# Binder edits against a DUF3617 domain-containing protein

An arginine, set among histidines and isoleucines on a surface of strands, marked the site on the target, a DUF3617 domain-containing protein from Pseudomonadota. All structures and binding changes here were predicted by computation, not observed.

Target: MLAMARPVWLLGLGATLIAAAPAQAPSLLSAIEPGNWQLHELGGEARALCITDPASLLQIQHGMANCARRLIDDGPRAATVHYTCPGAGHGRTVLKLETPRSLALETQGIDHGEPFDLRYQLTRTGACQSARN

Starting 70-residue minibinder: GIEIINVYIEDGKAYAIVKDKNGKLFKATITKNPDGTLTLTNGDQTYIVTKEEYYEYRDKKHYEEVLEQI

Modelled complex:
């Protein structure tokens, strides 16, 4: 019977399994210690950042935006990721792991139509202060 | 010279982020020329680069994929 399905049985397909494979993440992220970090922009000021999930470093300019990521290079001490954030732009991030508490980050892309090219030296300073901050 | 710091596809068109010799950034469209070179332009500034120059800067595989979209 070609009506085997009654098309309505395809409703399960509409419940998309876009619990999608997690964005492929660089293996070096597991070596980065979560905590409070100081970001020093080359030629600029330092600022503090609480890193609870090191993957947040991959899209630091776009923060909590919902971005798709593509792993370009995955080395033991250096990784390159491209990411795209619908409606907010996209970027390219290179992480270079120096120690679990020290890394270099460069990132380039478009943030709401504005190009950026930023370089940070990150150093862990301790635990994050209260999750409420 | 210029530096091509990233390339991408947006709305079906290919773009480059270009840093000029003064460190200023701009967004340029990428088009293929018949002679095999590429034109990068934002309407006001235009640069012709060879494919060798295009690939020299960054992630070659990604840059190849962007050219395949053109």
């Amino acid at each position: 019977m070609l009506a085997m399905a009654r098309p309505v049985w395809l409703l399960g397909l509409g419940a998309t399994l876009i619990a999608a494979a997690p964005a492929q993440a660089p293996s070096l992220l597991s070596a980065i210690e979560p905590g409070n970090w100081q970001l020093h922009e080359l030629g600029g000021e330092a600022r503090a950042l609480c890193i609870t999930d090191p993957a947040s470093l991959l899209q630091i300019q776009h923060g909590m935006a919902n971005c798709a990521r593509r792993l370009i290079d995955d080395g033991p001490r250096a990784a390159t990721v491209h990411y795209t954030c619908p409606g907010a732009g996209h970027g390219r991030t290179v992480l270079k792991l120096e120690t679990p508490r020290s890394l270099a980050l460069e990132t380039q892309g478009i943030d709401h139509g504005e190009p950026f090219d930023l370089r940070y030296q990150l150093t862990r300073t301790g635990a994050c202060q209260s999750a409420r901050n | 010279g210029i530096e091509i710091i990233n390339v991408y596809i947006e709305d079906g068109k290919a773009y480059a982020i270009v840093k000029d010799k003064n460190g200023k950034l701009f967004k340029a469209t990428i088009t293929k020329n018949p002679d095999g070179t590429l034109t990068l332009t934002n309407g006001d500034q235009t640069y012709i680069v060879t494919k060798e120059e295009y690939y020299e800067y960054r992630d070659k595989k990604h840059y190849e994929e962007v050219l395949e979209q053109i």

Edits were always to the binder, and each mutant was compared with the running best, initially the starting design.

## Tyr8 to Gln and His62 to Thr

Tyr8 lay in the first strand and His62 in the second helix. Their contacts were unknown, since the starting design could not be placed reliably. The mutant was inferior by the score and just as hard to place.

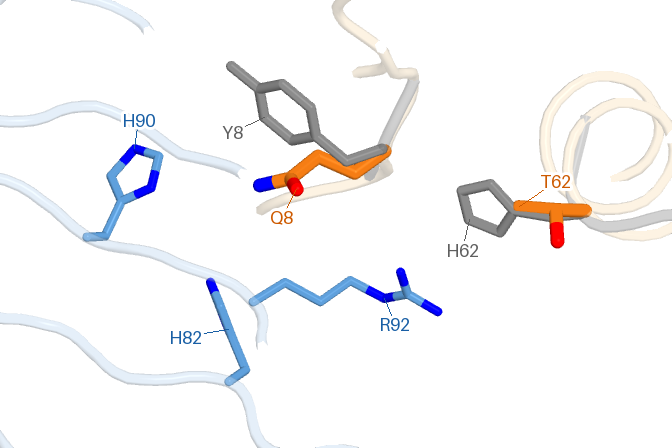
Tyr8 to Gln and His62 to Thr near target His82, His90 and Arg92, with the old binder laid onto the new pose (old side chains gray, new orange, target residues blue). Each close-up shows one of several predicted models, with close polar atoms joined by dashes; the text counts only contacts that most of the models share.

## Arg58 to His

Loop residue Arg58, with no known partner, gave up its permanent charge. This was expected to hurt, though an uncertain pose hid the reason.

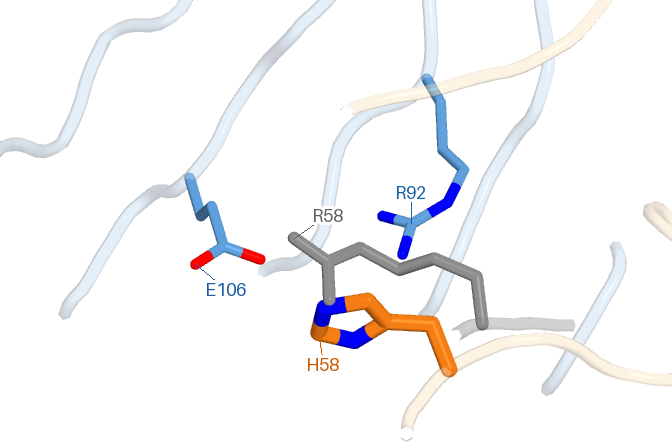
Arg58 to His, with target Arg92 and Glu106.

## Ile17 to Val and Arg58 to Glu

Ile17 in the second strand was shortened and the charge at 58 reversed, neither position having established contacts. A predicted loss followed, again without a dependable structure.

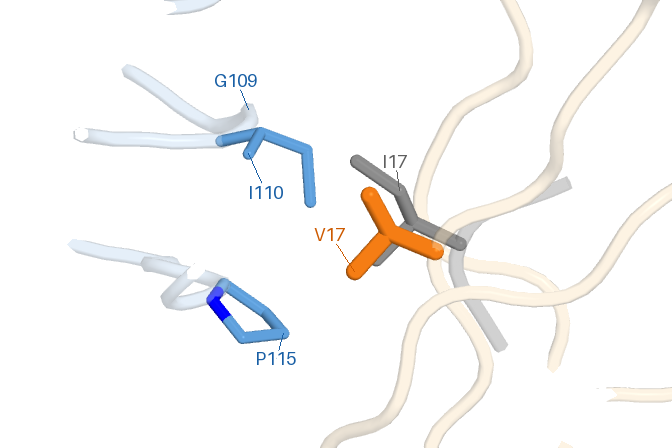
Ile17 to Val, with target Gly109, Ile110 and Pro115.

## Ile5 to Thr and Lys19 to Gln

These residues of the first and second strands, their partners unknown, both became neutral and polar. The mutant was less likely to bind, by the model, and its placement stayed unresolved.

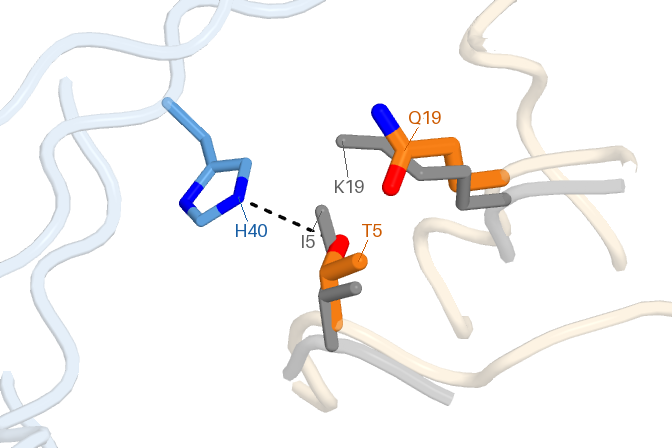
Ile5 to Thr and Lys19 to Gln near target His40, with the old binder laid onto the new pose.

## Glu3 to Arg and Asp59 to Tyr

Two acids without assigned contacts were replaced, in the first strand and a loop. The mutant was superior by the score and became the running best. It had a credible pose, with Tyr59 against the target's Arg92. A ring can lie along an arginine, which may have helped, while Arg3 sat near the like-charged target Arg119. Neither edit could be credited alone.

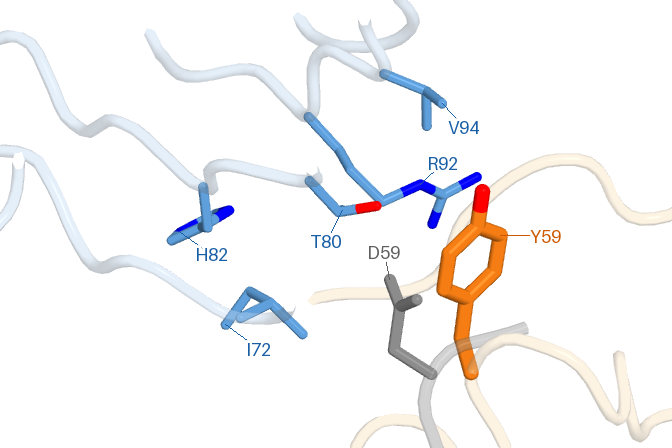
Asp59 to Tyr, with target Ile72, Thr80, His82 and Arg92.

## Asn6 to Phe and Tyr8 to Ile

In the first strand, Asn6 had touched and hydrogen-bonded to the target's Arg92, while Tyr8 rested on its His90 and Ile110. The pair of edits was expected to reduce affinity. The pose became uncertain, perhaps because both new side chains lacked polar groups or because Tyr8's ring was missed.

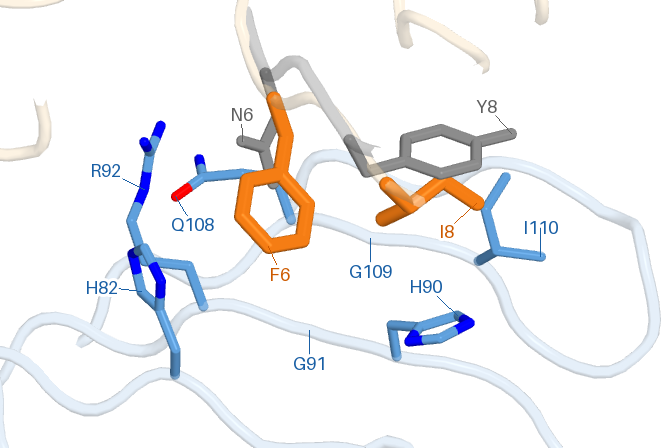
Asn6 to Phe and Tyr8 to Ile, with target His90, Arg92 and Ile110.

## Phe26 to Met and Tyr63 to Phe

Phe26 in the third strand had grazed the target's Pro115, and Tyr63 in the second helix its Arg92. The predicted loss was large, and no reliable pose remained. Such faint contacts did not explain it.

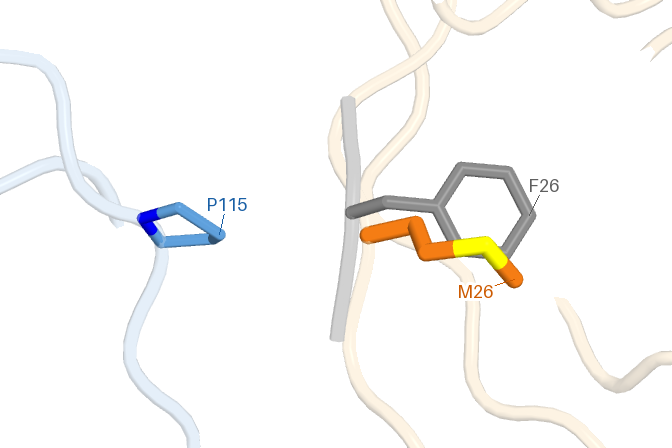
Phe26 to Met, with target Pro115.

## Lys27 to His and Tyr63 to Leu

Lys27 in the third strand had brushed the target's Ile110 and Gly113, as Tyr63 had its Arg92. This mutant was far inferior by the score and could not be positioned with confidence. Both replacements of Tyr63 removed a hydroxyl, a possible common cause, but neither came alone.

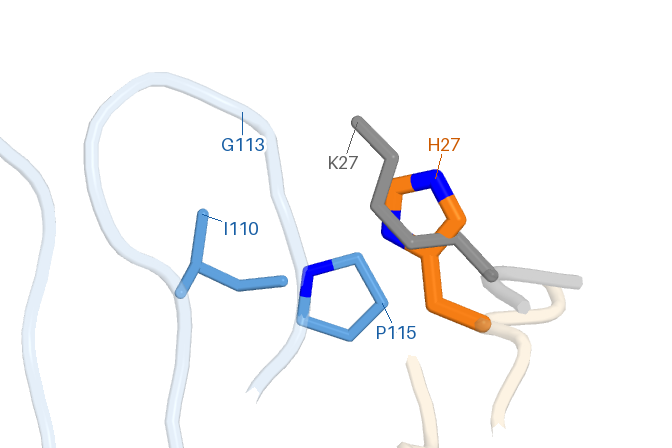
Lys27 to His, with target Ile110, Gly113 and Pro115.

## Phe26 to Val and Tyr59 to Asp

Phe26 had only skimmed the target's Pro115, whereas Tyr59 leaned on its Arg92. Replacing both was expected to hurt badly. The pose was no longer trustworthy, and either ring might have been supporting this version of the binder.

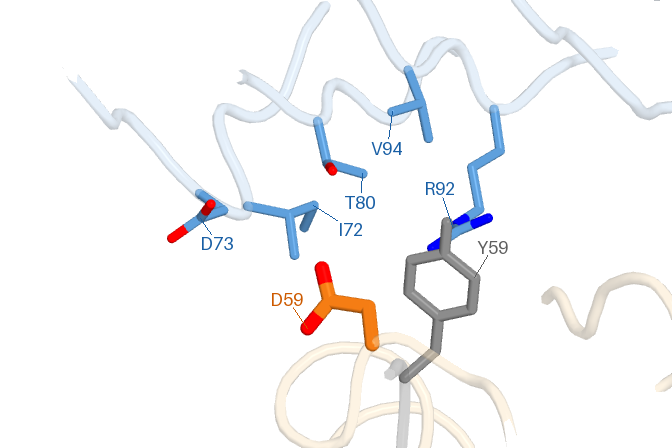
Tyr59 to Asp, with target Ile72, Asp73, Thr80 and Arg92.

## Leu25 to Lys and Tyr59 to Trp

Leu25 in the third strand had covered the target's Pro115, Phe116 and Asp117, and Tyr59 had met its Arg92. By the model, binding became much less likely. No clear pose emerged, but a charged lysine plausibly suited the proline and phenylalanine poorly.

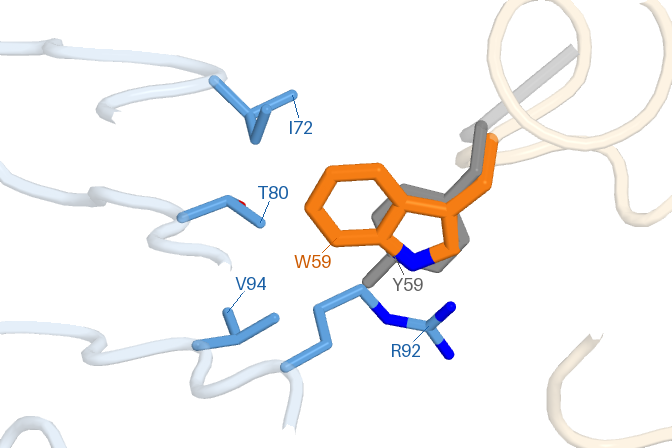
Tyr59 to Trp near target Ile72, Thr80 and Arg92, with the mutant laid onto the earlier design's pose.

## Arg58 to Tyr and Tyr59 to Trp

Arg58 had formed a salt bridge with the target's Glu106, though close to its Lys96, and Tyr59 lay against its Arg92. A large predicted loss resulted, with the placement in doubt. Tyrosine could not supply the salt bridge, and tryptophan may have been too bulky.

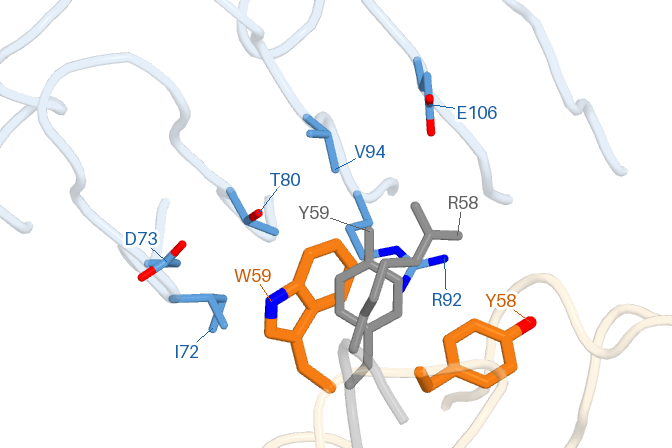
Arg58 to Tyr and Tyr59 to Trp, with target Ile72, Arg92 and Glu106.

## Asn6 to Tyr and Tyr59 to Asp

Both old residues had contacted the target's Arg92, Asn6 with a hydrogen bond. The edits were expected to enhance affinity and were carried forward.

Tyr6 spread across the target's His90, Gly91, Arg92, Gln108 and Gly109 and hydrogen-bonded to the Gly91 backbone. Glycines, lacking side chains, probably left room for the ring. Asp59 made a salt bridge with target Arg92 and a hydrogen bond to target His82. These apparently outweighed two costs at that arginine: the binder's Ile5 lost a backbone hydrogen bond to it, and the binder's Arg58 came near it. Since Asp59 had also appeared in inferior mutants, its value likely depended on context.

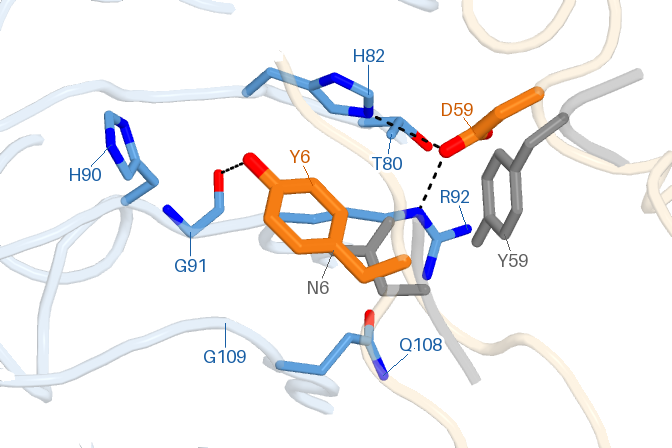
Asn6 to Tyr and Tyr59 to Asp, with target His82, His90, Gly91, Arg92 and Gln108.

## Ala28 to Leu

Ala28 in the third strand had no persistent target contact. Enlarging it gave a predicted gain, and the edit was kept. Leu28 also stayed off the target, but the binder's Arg58 no longer sat near target Arg119. Less repulsion or better packing within the binder may have contributed.

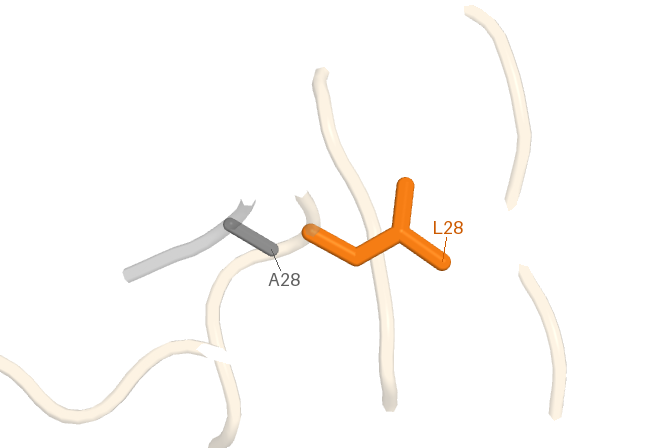
Ala28 to Leu, with no target residue close enough to draw.

## Phe26 to His and Gly43 to Lys

Neither Phe26 nor loop residue Gly43 consistently touched the target at this stage. The mutant was more likely to bind, by the model, and became the running best. The new residues made no lasting contacts either, so the interface offered no explanation.

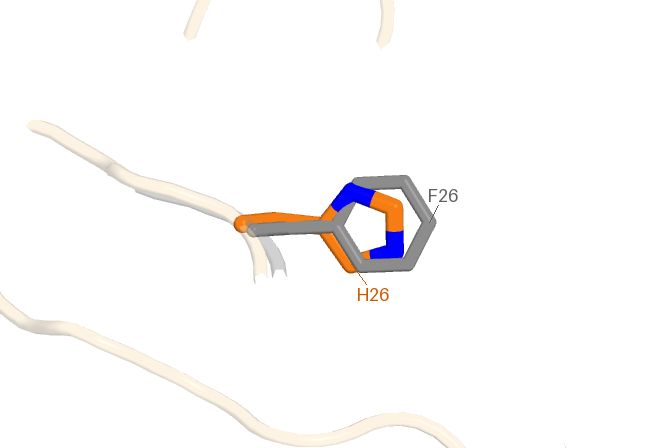
Phe26 to His, with no target residue close enough to draw.

## Lys19 to Glu and Lys27 to Ile

Lys19 had formed a salt bridge with the target's Asp117, despite lying near its Arg119, and Lys27 just reached its Gly113. The edits were expected to reduce affinity sharply. Ile27 gained contact with target Ile110 and Pro115, but Glu19 faced Asp117 with a like charge. The binder's Tyr6 also lost target His90, which bonded to the binder's Glu10 instead. The charge reversal was the likeliest cause, though it was not isolated.

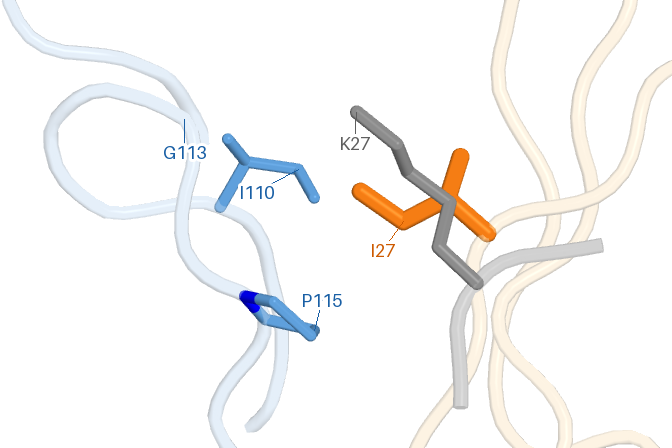
Lys27 to Ile, with target Ile110, Gly113 and Pro115.

## Tyr8 to Thr and Asp59 to Tyr

Tyr8 had rested on the target's His90 and Ile110, and Asp59 had bonded to its His82 and Arg92. By the score, the mutant was far inferior. Thr8 scarcely reached His90, and Tyr59 touched target Thr80 and Arg92 without either of the aspartate's bonds. The binder's Tyr6 picked up His82, apparently too little to compensate. Tyr59 had earlier been part of a predicted gain, so the cost may have come from Thr8 or from the changed surroundings.

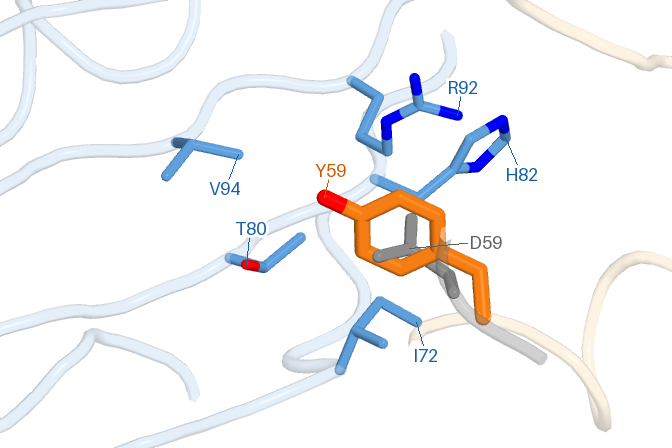
Asp59 to Tyr, with target Thr80, His82 and Arg92.

## Tyr6 to Leu

Tyr6 had spanned five target residues, by now hydrogen-bonding to both His90 and the Gly91 backbone. This single edit brought a large predicted loss. Leu6 still touched target Gly91, Arg92, Gln108 and Gly109, but lost His90 and both hydrogen bonds. Nonpolar bulk seemed insufficient here, consistent with the earlier Phe6 mutant.

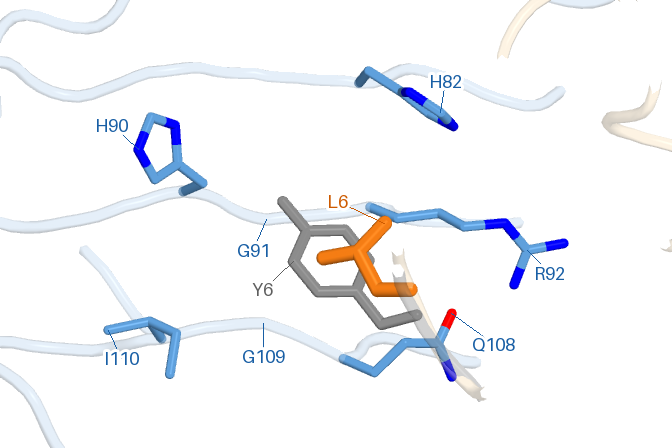
Tyr6 to Leu, with target His90, Gly91, Arg92, Gln108 and Gly109.

## The overall best design

The best design came from Phe26 to His and Gly43 to Lys, and also carried Arg3, Tyr6 and Leu28, with Asp59 restored. It was far superior to the start by the score, with a confidently predicted interface.

Its sequence: GIRIIYVYIEDGKAYAIVKDKNGKLHKLTITKNPDGTLTLTNKDQTYIVTKEEYYEYRDKKHYEEVLEQI

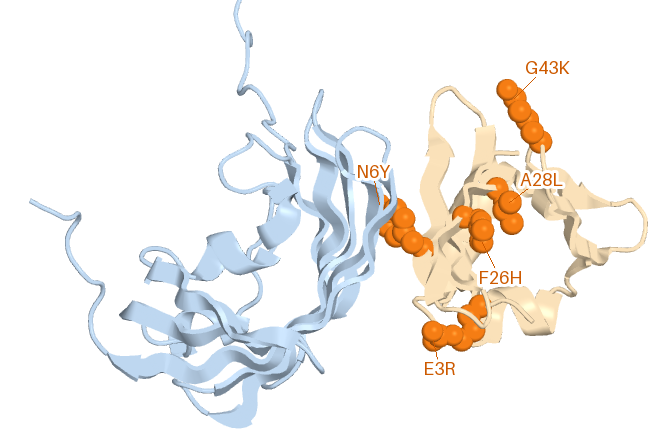
The whole final complex, target pale blue and binder pale orange, with side chains that differ from the start as orange spheres.

## What the predictions favored

The clearest preference was for tyrosine at binder position 6, laying a ring over the target's glycines and hydrogen-bonding to its His90 and Gly91. Around it, the favored design placed Tyr8, Ile17 and Leu25 over the target's His90, Ile110, Pro115 and Phe116, with Ile5 against target Gln108 and Asp117, and His62 against target His82.

Complementary charges completed the interface: binder Lys19 with target Asp117, Arg58 with Glu106, Asp59 with Arg92, and Glu65 with Arg70.

The predictions disfavored a purely nonpolar residue at 6, a smaller one at 8, an acid at 19, lysine at 25, tryptophan at 59, and replacing Arg58 or Tyr63. Most of these warnings rested on paired edits, making them less certain than the preference at position 6.